Mutating a minibinder against ribosomal protein bS6

The target is small ribosomal subunit protein bS6 from Thermotogota.

Target sequence: MKRIYEVMFIVSPELSEEARNAEVEKVKSWIEEKVGGEIEHWERWGMRKLAYRTHQGYTEGDYAWGIFKAEPDKVNELDGLFRINSQNTFRWQVFRREDLEKAEKNKAKKAEETQEVIVEEPVAADEE

Starting binder: SEELKKEVRRLLLEIIKMGVKEEAKDLYIAYMFGLGNPDFDLKEFVKEMKEAIREMKEEIKANQ

Backbone model:
């Protein structure tokens, strides 16, 4: 059963803009093709100052953010891909968003309940 | 601490509604990468967010 995940990653400021764009597309393809994930949201947050200096000495990085649905077992593969590519995407975090899963379930249940009311005759009219 | 995480998200939404979306992004970056840091104090982070929001509201009021 697919779960909802949030990813944020930072691309090396040493790369050209074109190379950074390619890295972001590469991460997107990992999620879609290797993880089998469904991307719900994808956004570039751009070059921003870091809160602290990395061990590489960077003071800034190019941020990207997304929300996707994926199988939990497949999401573990994403961490390995980031580690192999860590010179280009030098920092990342992936969190499961259980709050969004609960919100989506409640929305689906509410929509389903509305459909049931539509199928049934109105309560006042059905008083028959 | 799930209650504190919900509070962070509520506070971020409040900041976005105030029209300061880029500040919300900067705070969210600090939050997400802070959670991976063992020295990160989520309780203190929430307190600092509340103080920042109060200052933003006072600034908005002062411009009316």
């Amino acid at each position: 059963m697919k779960r909802i995940y949030e990813v944020m990653f930072i691309v090396s400021p040493e790369l050209s803009e074109e190379a950074r764009n390619a890295e972001v597309e590469k991460v997107k393809s990992w999620i879609e093709e290797k993880v089998g994930g469904e991307i719900e949201h994808w956004e570039r947050w751009g070059m921003r100052k870091l809160a602290y200096r990395t061990h590489q000495g960077y003071t800034e990085g190019d941020y990207a953010w997304g929300i996707f649905k994926a199988e939990p077992d497949k999401v573990n593969e994403l961490d390995g891909l980031f580690r192999i590519n860590s010179q280009n995407t030098f920092r990342w975090q992936v969190f499961r968003r259980e709050d969004l899963e609960k919100a989506e379930k409640n929305k689906a249940k509410k929509a389903e309940e509305t459909q049931e009311v539509i199928v049934e005759e109105p309560v006042a009219a059905d008083e028959e | 601490s799930e209650e504190l995480k919900k509070e962070v998200r509520r506070l971020l939404l409040e900041i976005i509604k105030m029209g300061v979306k880029e500040e919300a992004k900067d705070l969210y970056i600090a939050y997400m990468f802070g959670l991976g840091n063992p020295d990160f104090d989520l309780k203190e982070f929430v307190k600092e967010m509340k103080e920042a929001i109060r200052e933003m509201k006072e600034e908005i009021k002062a411009n009316q």

All structures and binding outcomes here come from computation, and none has been measured.

The first candidate carries Lys25→Arg/Gly36→Thr, and computed binding goes down sharply from the starting design, which is the reference until something improves on it. Both positions are on binder helix 2. Lys25 forms a salt bridge with target Glu43 and lies against target Trp45, while Gly36 grazes target Gln93. Arginine keeps the charge, so added bulk at either site may be the trouble, but the candidate cannot be placed reliably enough to tell.

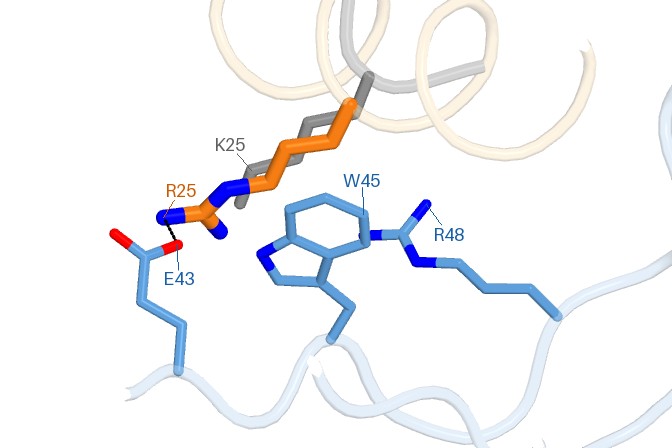
Lys25→Arg beside target Glu43, Trp45 and Arg48, with the old side chain gray, the new one orange and target residues blue. The close-ups each come from a single predicted structure, whose polar contacts are dashed; the text goes by what most predictions agree on, which may be fewer bonds.

With Arg9→Asp/Ile29→Val/Phe33→Glu, the modelled interface deteriorates severely, leaving no dependable binding mode. In the reference, Arg9 on helix 1 pairs with target Asp99, Ile29 rests on target Met8, Trp45 and Tyr63, and Phe33 covers target Met8, Ile10 and the strand from Arg91 to Gln93. Reversing a paired charge, shortening a packed side chain and putting an acid on a hydrophobic patch could each contribute.

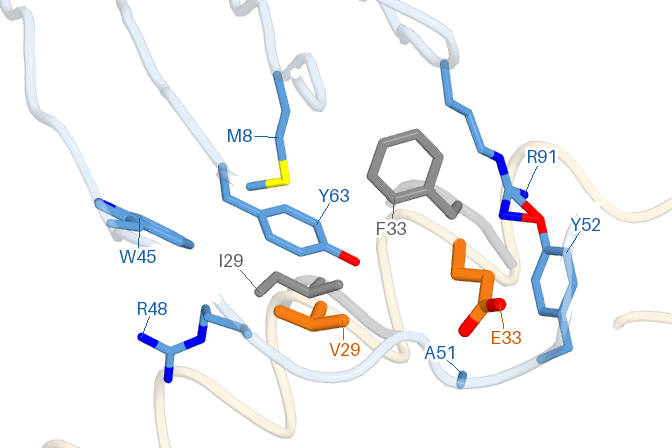
Phe33→Glu and Ile29→Val laid onto the reference pose, near target Met8, Trp45, Tyr63 and Arg91.

Arg9→Tyr/Glu22→Asn/Tyr28→Arg is predicted to destabilize the complex greatly. The binder gives up the charges that pair Arg9 with target Asp99 and Glu22, on helix 2, with target Arg48. It also loses the Tyr28 side chain, which lies against target Glu6 and hydrogen bonds to it. Arginine could in principle pair with that glutamate, but no trustworthy arrangement emerges.

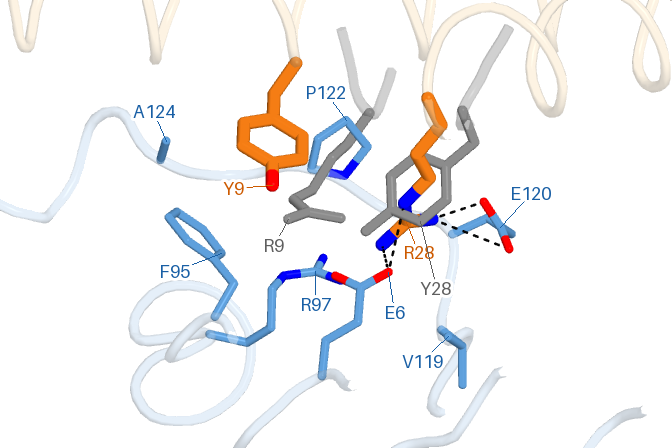
Tyr28→Arg and Arg9→Tyr with target residues including Glu6, Phe95 and Arg97.

Next comes Asp26→Trp/Tyr28→Lys, for which computed binding falls steeply. Binder Asp26, a helical turn from Glu22, also forms a salt bridge with target Arg48. Tryptophan is bulky and uncharged, and lysine lacks the flat ring that Tyr28 sets against target Glu6. Both losses are plausible causes, though the new contacts are uncertain.

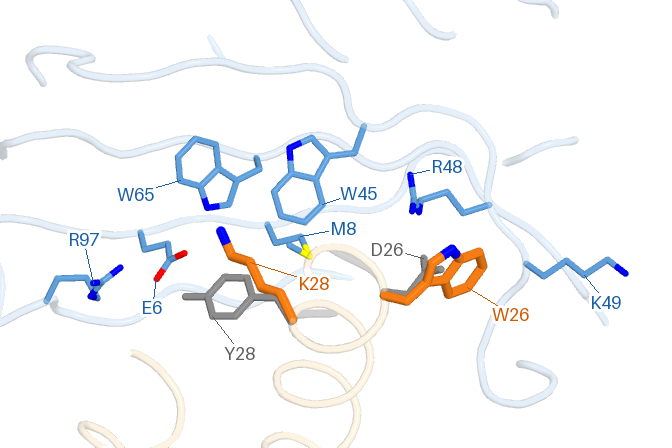
Asp26→Trp and Tyr28→Lys overlaid on the reference pose, with target Glu6, Trp45 and Arg48.

The modelled interface deteriorates with Tyr28→Arg/Met32→Val. Binder Met32 reaches from helix 2 across target Glu6, Met8 and Phe95, a span that short, branched valine probably cannot cover. The Tyr28 ring goes at the same time, and with no reliable placement the two effects cannot be separated.

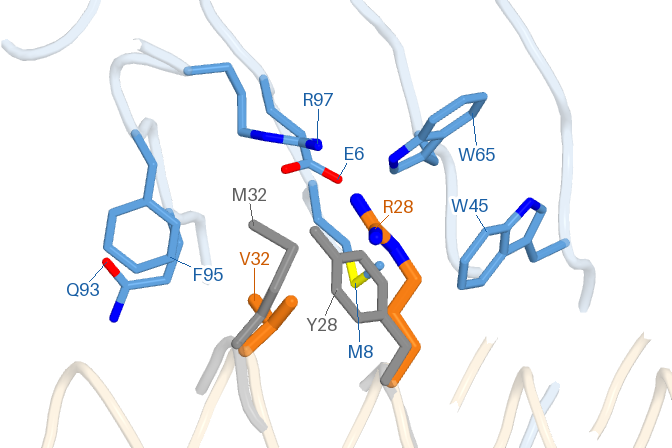
Tyr28→Arg and Met32→Val laid onto the reference pose, facing target Glu6, Met8 and Phe95.

Glu22→Thr/Ile29→Met sends computed binding far down. Threonine cannot reproduce the binder's salt bridge from position 22 to target Arg48. Methionine is hydrophobic but longer and more flexible than isoleucine, and may fit less well on target Met8, Trp45 and Tyr63. Where this candidate would sit is unresolved.

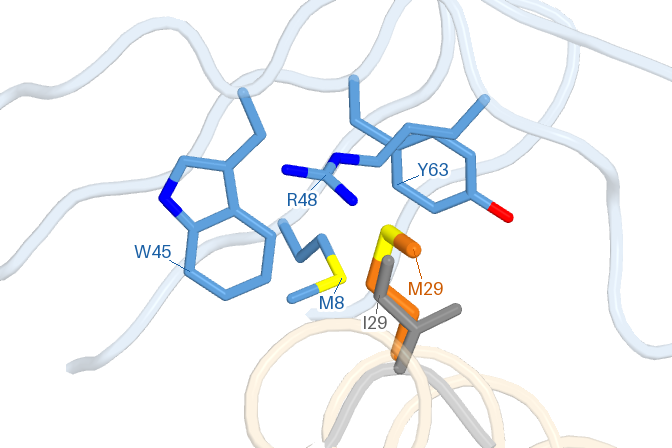
Ile29→Met among target Met8, Trp45, Arg48 and Tyr63.

For Lys25→Met/Met32→Leu, the prediction is a strongly destabilized complex of uncertain geometry. Binder position 25 loses the charge that pairs with target Glu43. Leucine at 32 looks conservative, yet its branching may suit the surface around target Met8 and Phe95 less well than methionine's pliable chain.

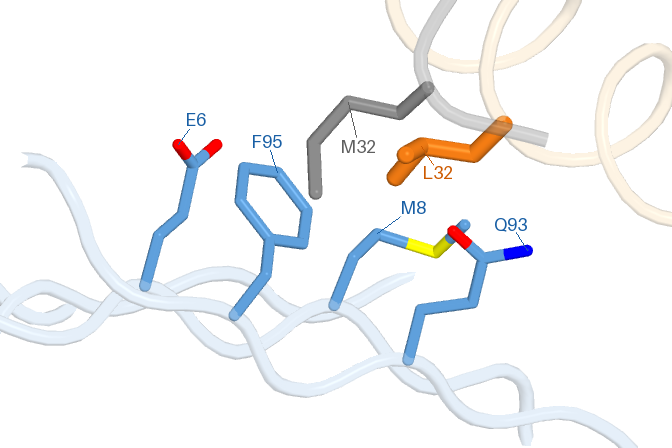
Met32→Leu beside target Glu6, Met8, Gln93 and Phe95.

The candidate Glu22→Leu/Leu35→Phe shows a large drop in computed binding. Target Arg48 again loses an acidic partner, while binder Leu35, which leans on target Phe95 near the end of helix 2, becomes larger. Aromatic rings can stack favorably, but there is no credible pose to show that here.

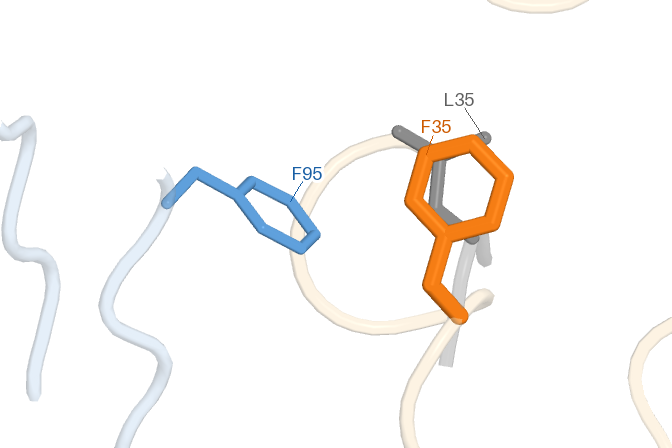
Leu35→Phe next to target Phe95.

Arg9→Tyr/Tyr28→Arg is predicted to destabilize the complex. It removes the side chains that bond to target Asp99 and Glu6, and the binder's position becomes uncertain. The setback is smaller than when Glu22→Asn accompanies the same pair, which suggests that binder Glu22 contributes, probably through target Arg48.

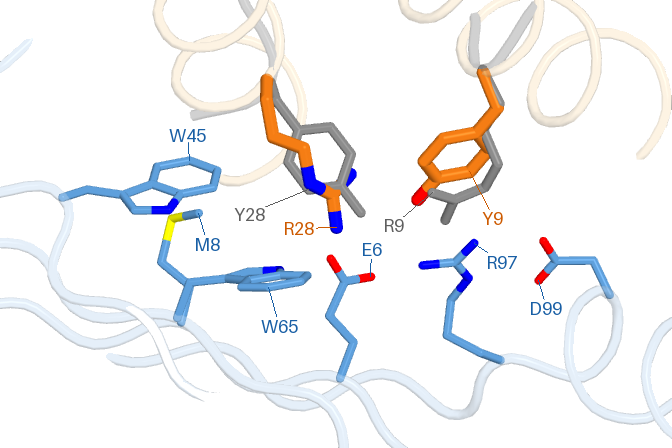
Tyr28→Arg and Arg9→Tyr overlaid on the reference pose, with target Glu6, Trp45, Arg97 and Asp99.

With Leu13→Met/Asn37→Asp, the modelled interface improves, and this candidate becomes the reference. Neither original residue, on binder helix 1 and in the loop after helix 2 respectively, touches the target consistently. Met13 only brushes target Pro122, and Asp37 has no regular partner, so the contacts do not explain the gain.

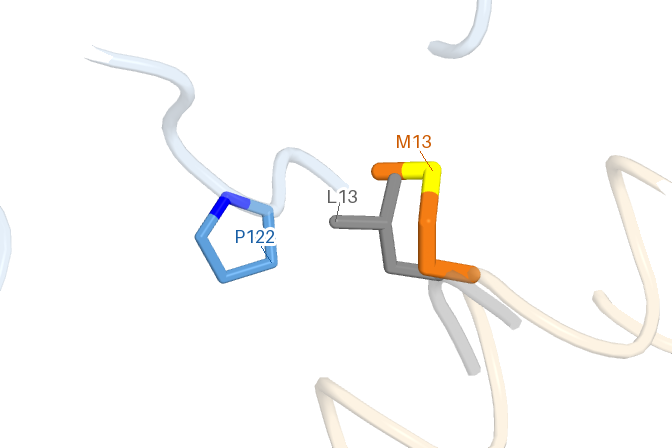
Leu13→Met near target Pro122.

Adding Val20→Leu/Lys21→Glu/Leu27→Phe makes computed binding go up, and all three mutations join the reference. Position 20 is in the loop before helix 2 and the others are on that helix, but none holds a target contact before or after. The binder shifts, and its Arg9 loses the salt bridge to target Asp99. An indirect effect on how helix 2 is presented is possible, though no single mutation can be credited.

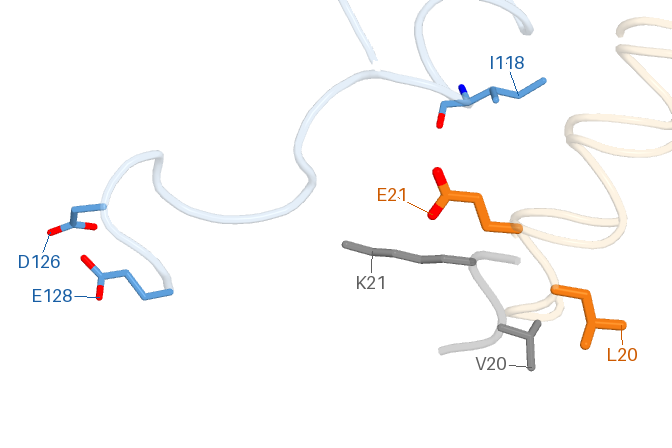
Lys21→Glu and Val20→Leu with target Ile118, Asp126 and Glu128.

Under Arg9→Gln/Lys25→Trp/Phe40→Arg, the modelled interface deteriorates badly and no clear docking remains. In the reference, binder Arg9 and Lys25 lie near the like charges of target Arg97 and Arg48, so neutral replacements might seem helpful. However, tryptophan forfeits the salt bridge to target Glu43 and may crowd target Trp45. Binder Phe40 is a loop residue without a lasting target contact, and replacing it could disturb the binder's own fold.

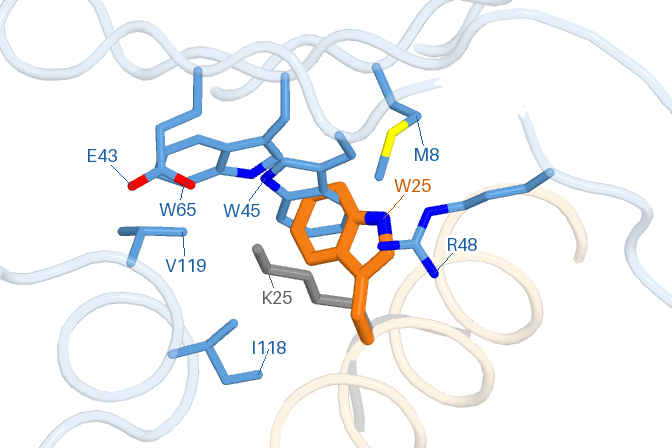
Lys25→Trp laid onto the reference pose, near target Glu43, Trp45 and Arg48.

Ile16→Glu/Phe33→Met brings a steep fall in computed binding. Binder Met33 keeps the contacts with target Met8, Ile10, Arg91 and Gln93 but loses those that phenylalanine makes with Tyr63 and Trp92, suggesting that a broad ring fills this site better. The binder also moves, and its Lys25 parts from target Glu43. Position 16 stays off the target, but a new charge on helix 1 could share the blame.

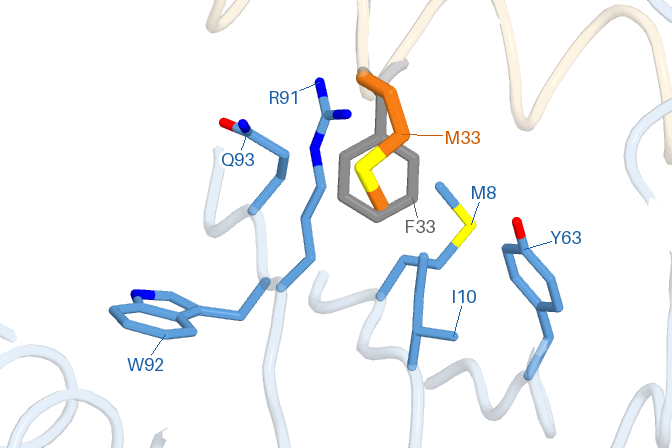
Phe33→Met among target Met8, Ile10, Tyr63, Arg91, Trp92 and Gln93.

The pair Leu12→Ala/Lys50→Arg is predicted to stabilize the complex and is carried into the reference. Alanine on helix 1 gives up leucine's contact with target Ile118, while position 50 on helix 3 has no steady partner with either residue. The binder resettles, so that its Arg9 lies against target Arg97 and regains the salt bridge to Asp99, and its Phe33 reaches target Tyr52. The benefit may come from this repositioning, whichever mutation causes it.

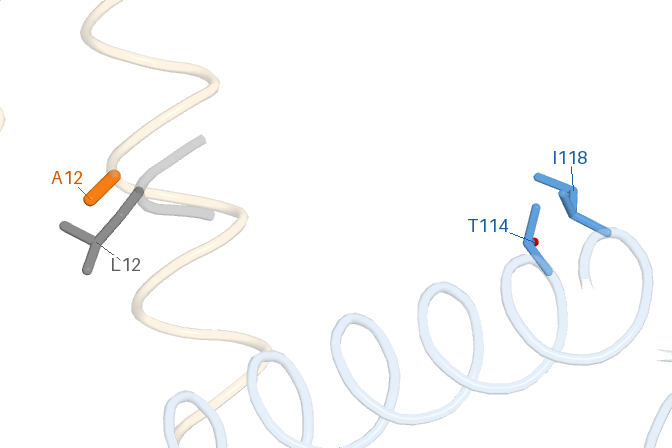
Leu12→Ala beside target Thr114 and Ile118.

Tyr28→Arg/Met32→Asn makes the modelled interface deteriorate greatly. Binder Tyr28 now rests on target Trp45 as well as bonding to Glu6, and binder Met32 still covers target Met8 and Phe95. A charged residue and a short polar one probably match this largely nonpolar surface poorly, although their contacts cannot be assigned with confidence.

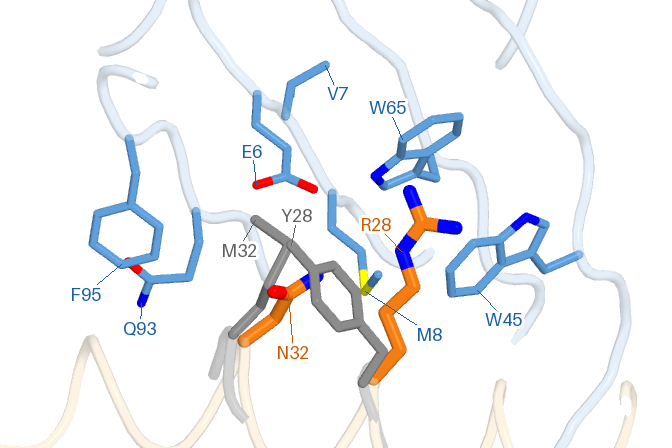
Tyr28→Arg and Met32→Asn overlaid on the reference pose, with target Glu6, Met8, Trp45 and Phe95.

For Asp26→Leu/Ala30→Tyr/Leu35→Thr, computed binding goes down by a wide margin. Binder Leu26 loses aspartate's salt bridge to target Arg48 and its contact with Leu50, and binder Thr35 only skims target Gln93 and Phe95. Despite its size, Tyr30 merely trades a light touch on target Tyr52 for one on Ala51. The binder shifts, taking its Ile29 off target Leu50, and a new backbone hydrogen bond between its Phe33 and target Arg91 apparently cannot compensate.

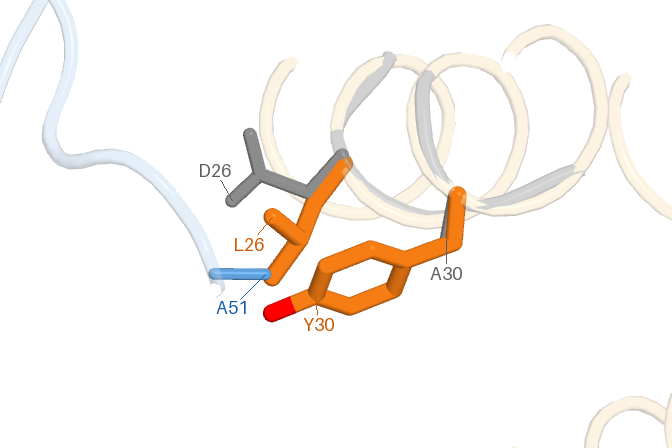
Asp26→Leu and Ala30→Tyr near target Ala51, with the old binder laid onto the new pose.

Arg9→Gln/Met32→Glu is expected to destabilize the complex severely, and yields no settled pose. Glutamine cannot keep the salt bridge to target Asp99. Glutamate would put a negative charge beside target Glu6 and against hydrophobic Met8 and Phe95, likely incurring both repulsion and the cost of shedding water.

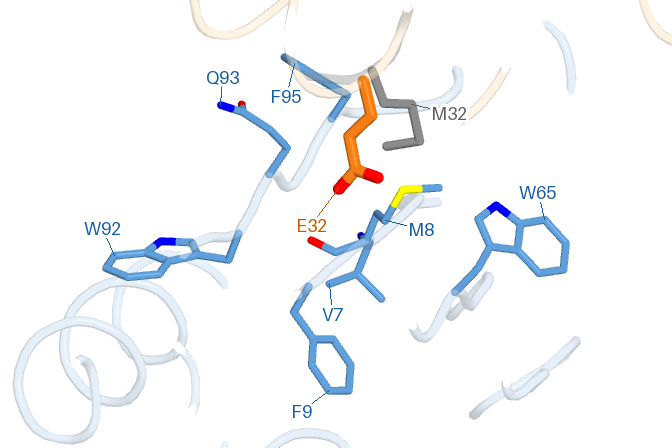
Met32→Glu laid onto the reference pose, near target Met8, Gln93 and Phe95.

With Glu14→Ile/Phe27→Leu/Lys43→Glu, computed binding is essentially unchanged, and the reference stays. These positions, one on each binder helix, make no consistent target contact in either form, though binder Glu2 now approaches the like charge of target Glu98. Restoring Leu27 without an evident penalty hints that phenylalanine is dispensable there, unless the other mutations mask its loss.

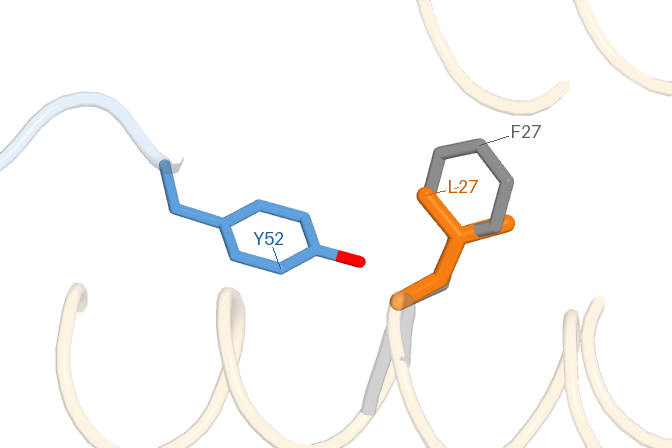
Phe27→Leu with target Tyr52.

The best design overall carries Leu12→Ala/Leu13→Met/Val20→Leu/Lys21→Glu/Leu27→Phe/Asn37→Asp/Lys50→Arg. Its interface is confidently modelled, and its computed binding is far above that of the start.

Final binder: SEELKKEVRRLAMEIIKMGLEEEAKDFYIAYMFGLGDPDFDLKEFVKEMREAIREMKEEIKANQ

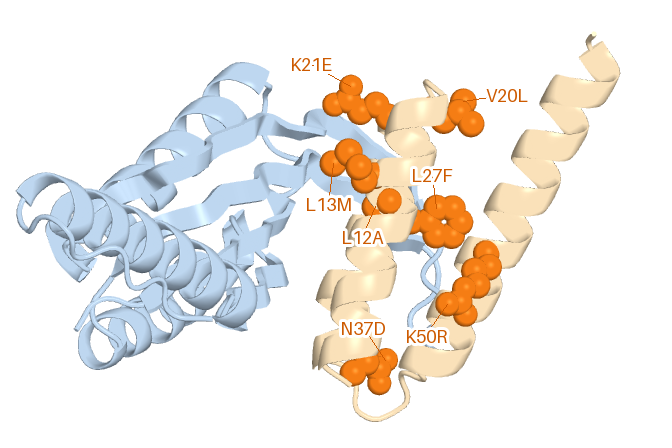
The whole final complex, with the target pale blue, the binder pale orange and side chains that differ from the start as orange spheres.

The predictions favor a binder that lays the hydrophobic face of helix 2 across the target's strands. That means isoleucine at binder position 29 against target Met8, Trp45 and Tyr63, flexible methionine at 32 against target Met8 and Phe95, an aromatic ring at 33 over target Ile10, Tyr63 and Trp92, and leucine at 35 on target Phe95. Around this core they favor tyrosine at 28 for target Glu6, acids at 22 and 26 for target Arg48, and arginine at 9 for target Asp99. Lysine is retained at 25, where it lies against target Trp45 and Arg48, although its salt bridge is absent from the final model. At the edge, binder Asp37 ends up touching target Thr54, and binder Glu48 pairs with target Arg53.

The predictions disfavor charged or smaller residues in the core, removal of the flanking salt bridges, and even mild-looking swaps on the contact face. Every such mutation comes in combination with others, so the individual preferences remain inferences. All the computed gains come from leaving that face intact and changing positions around it.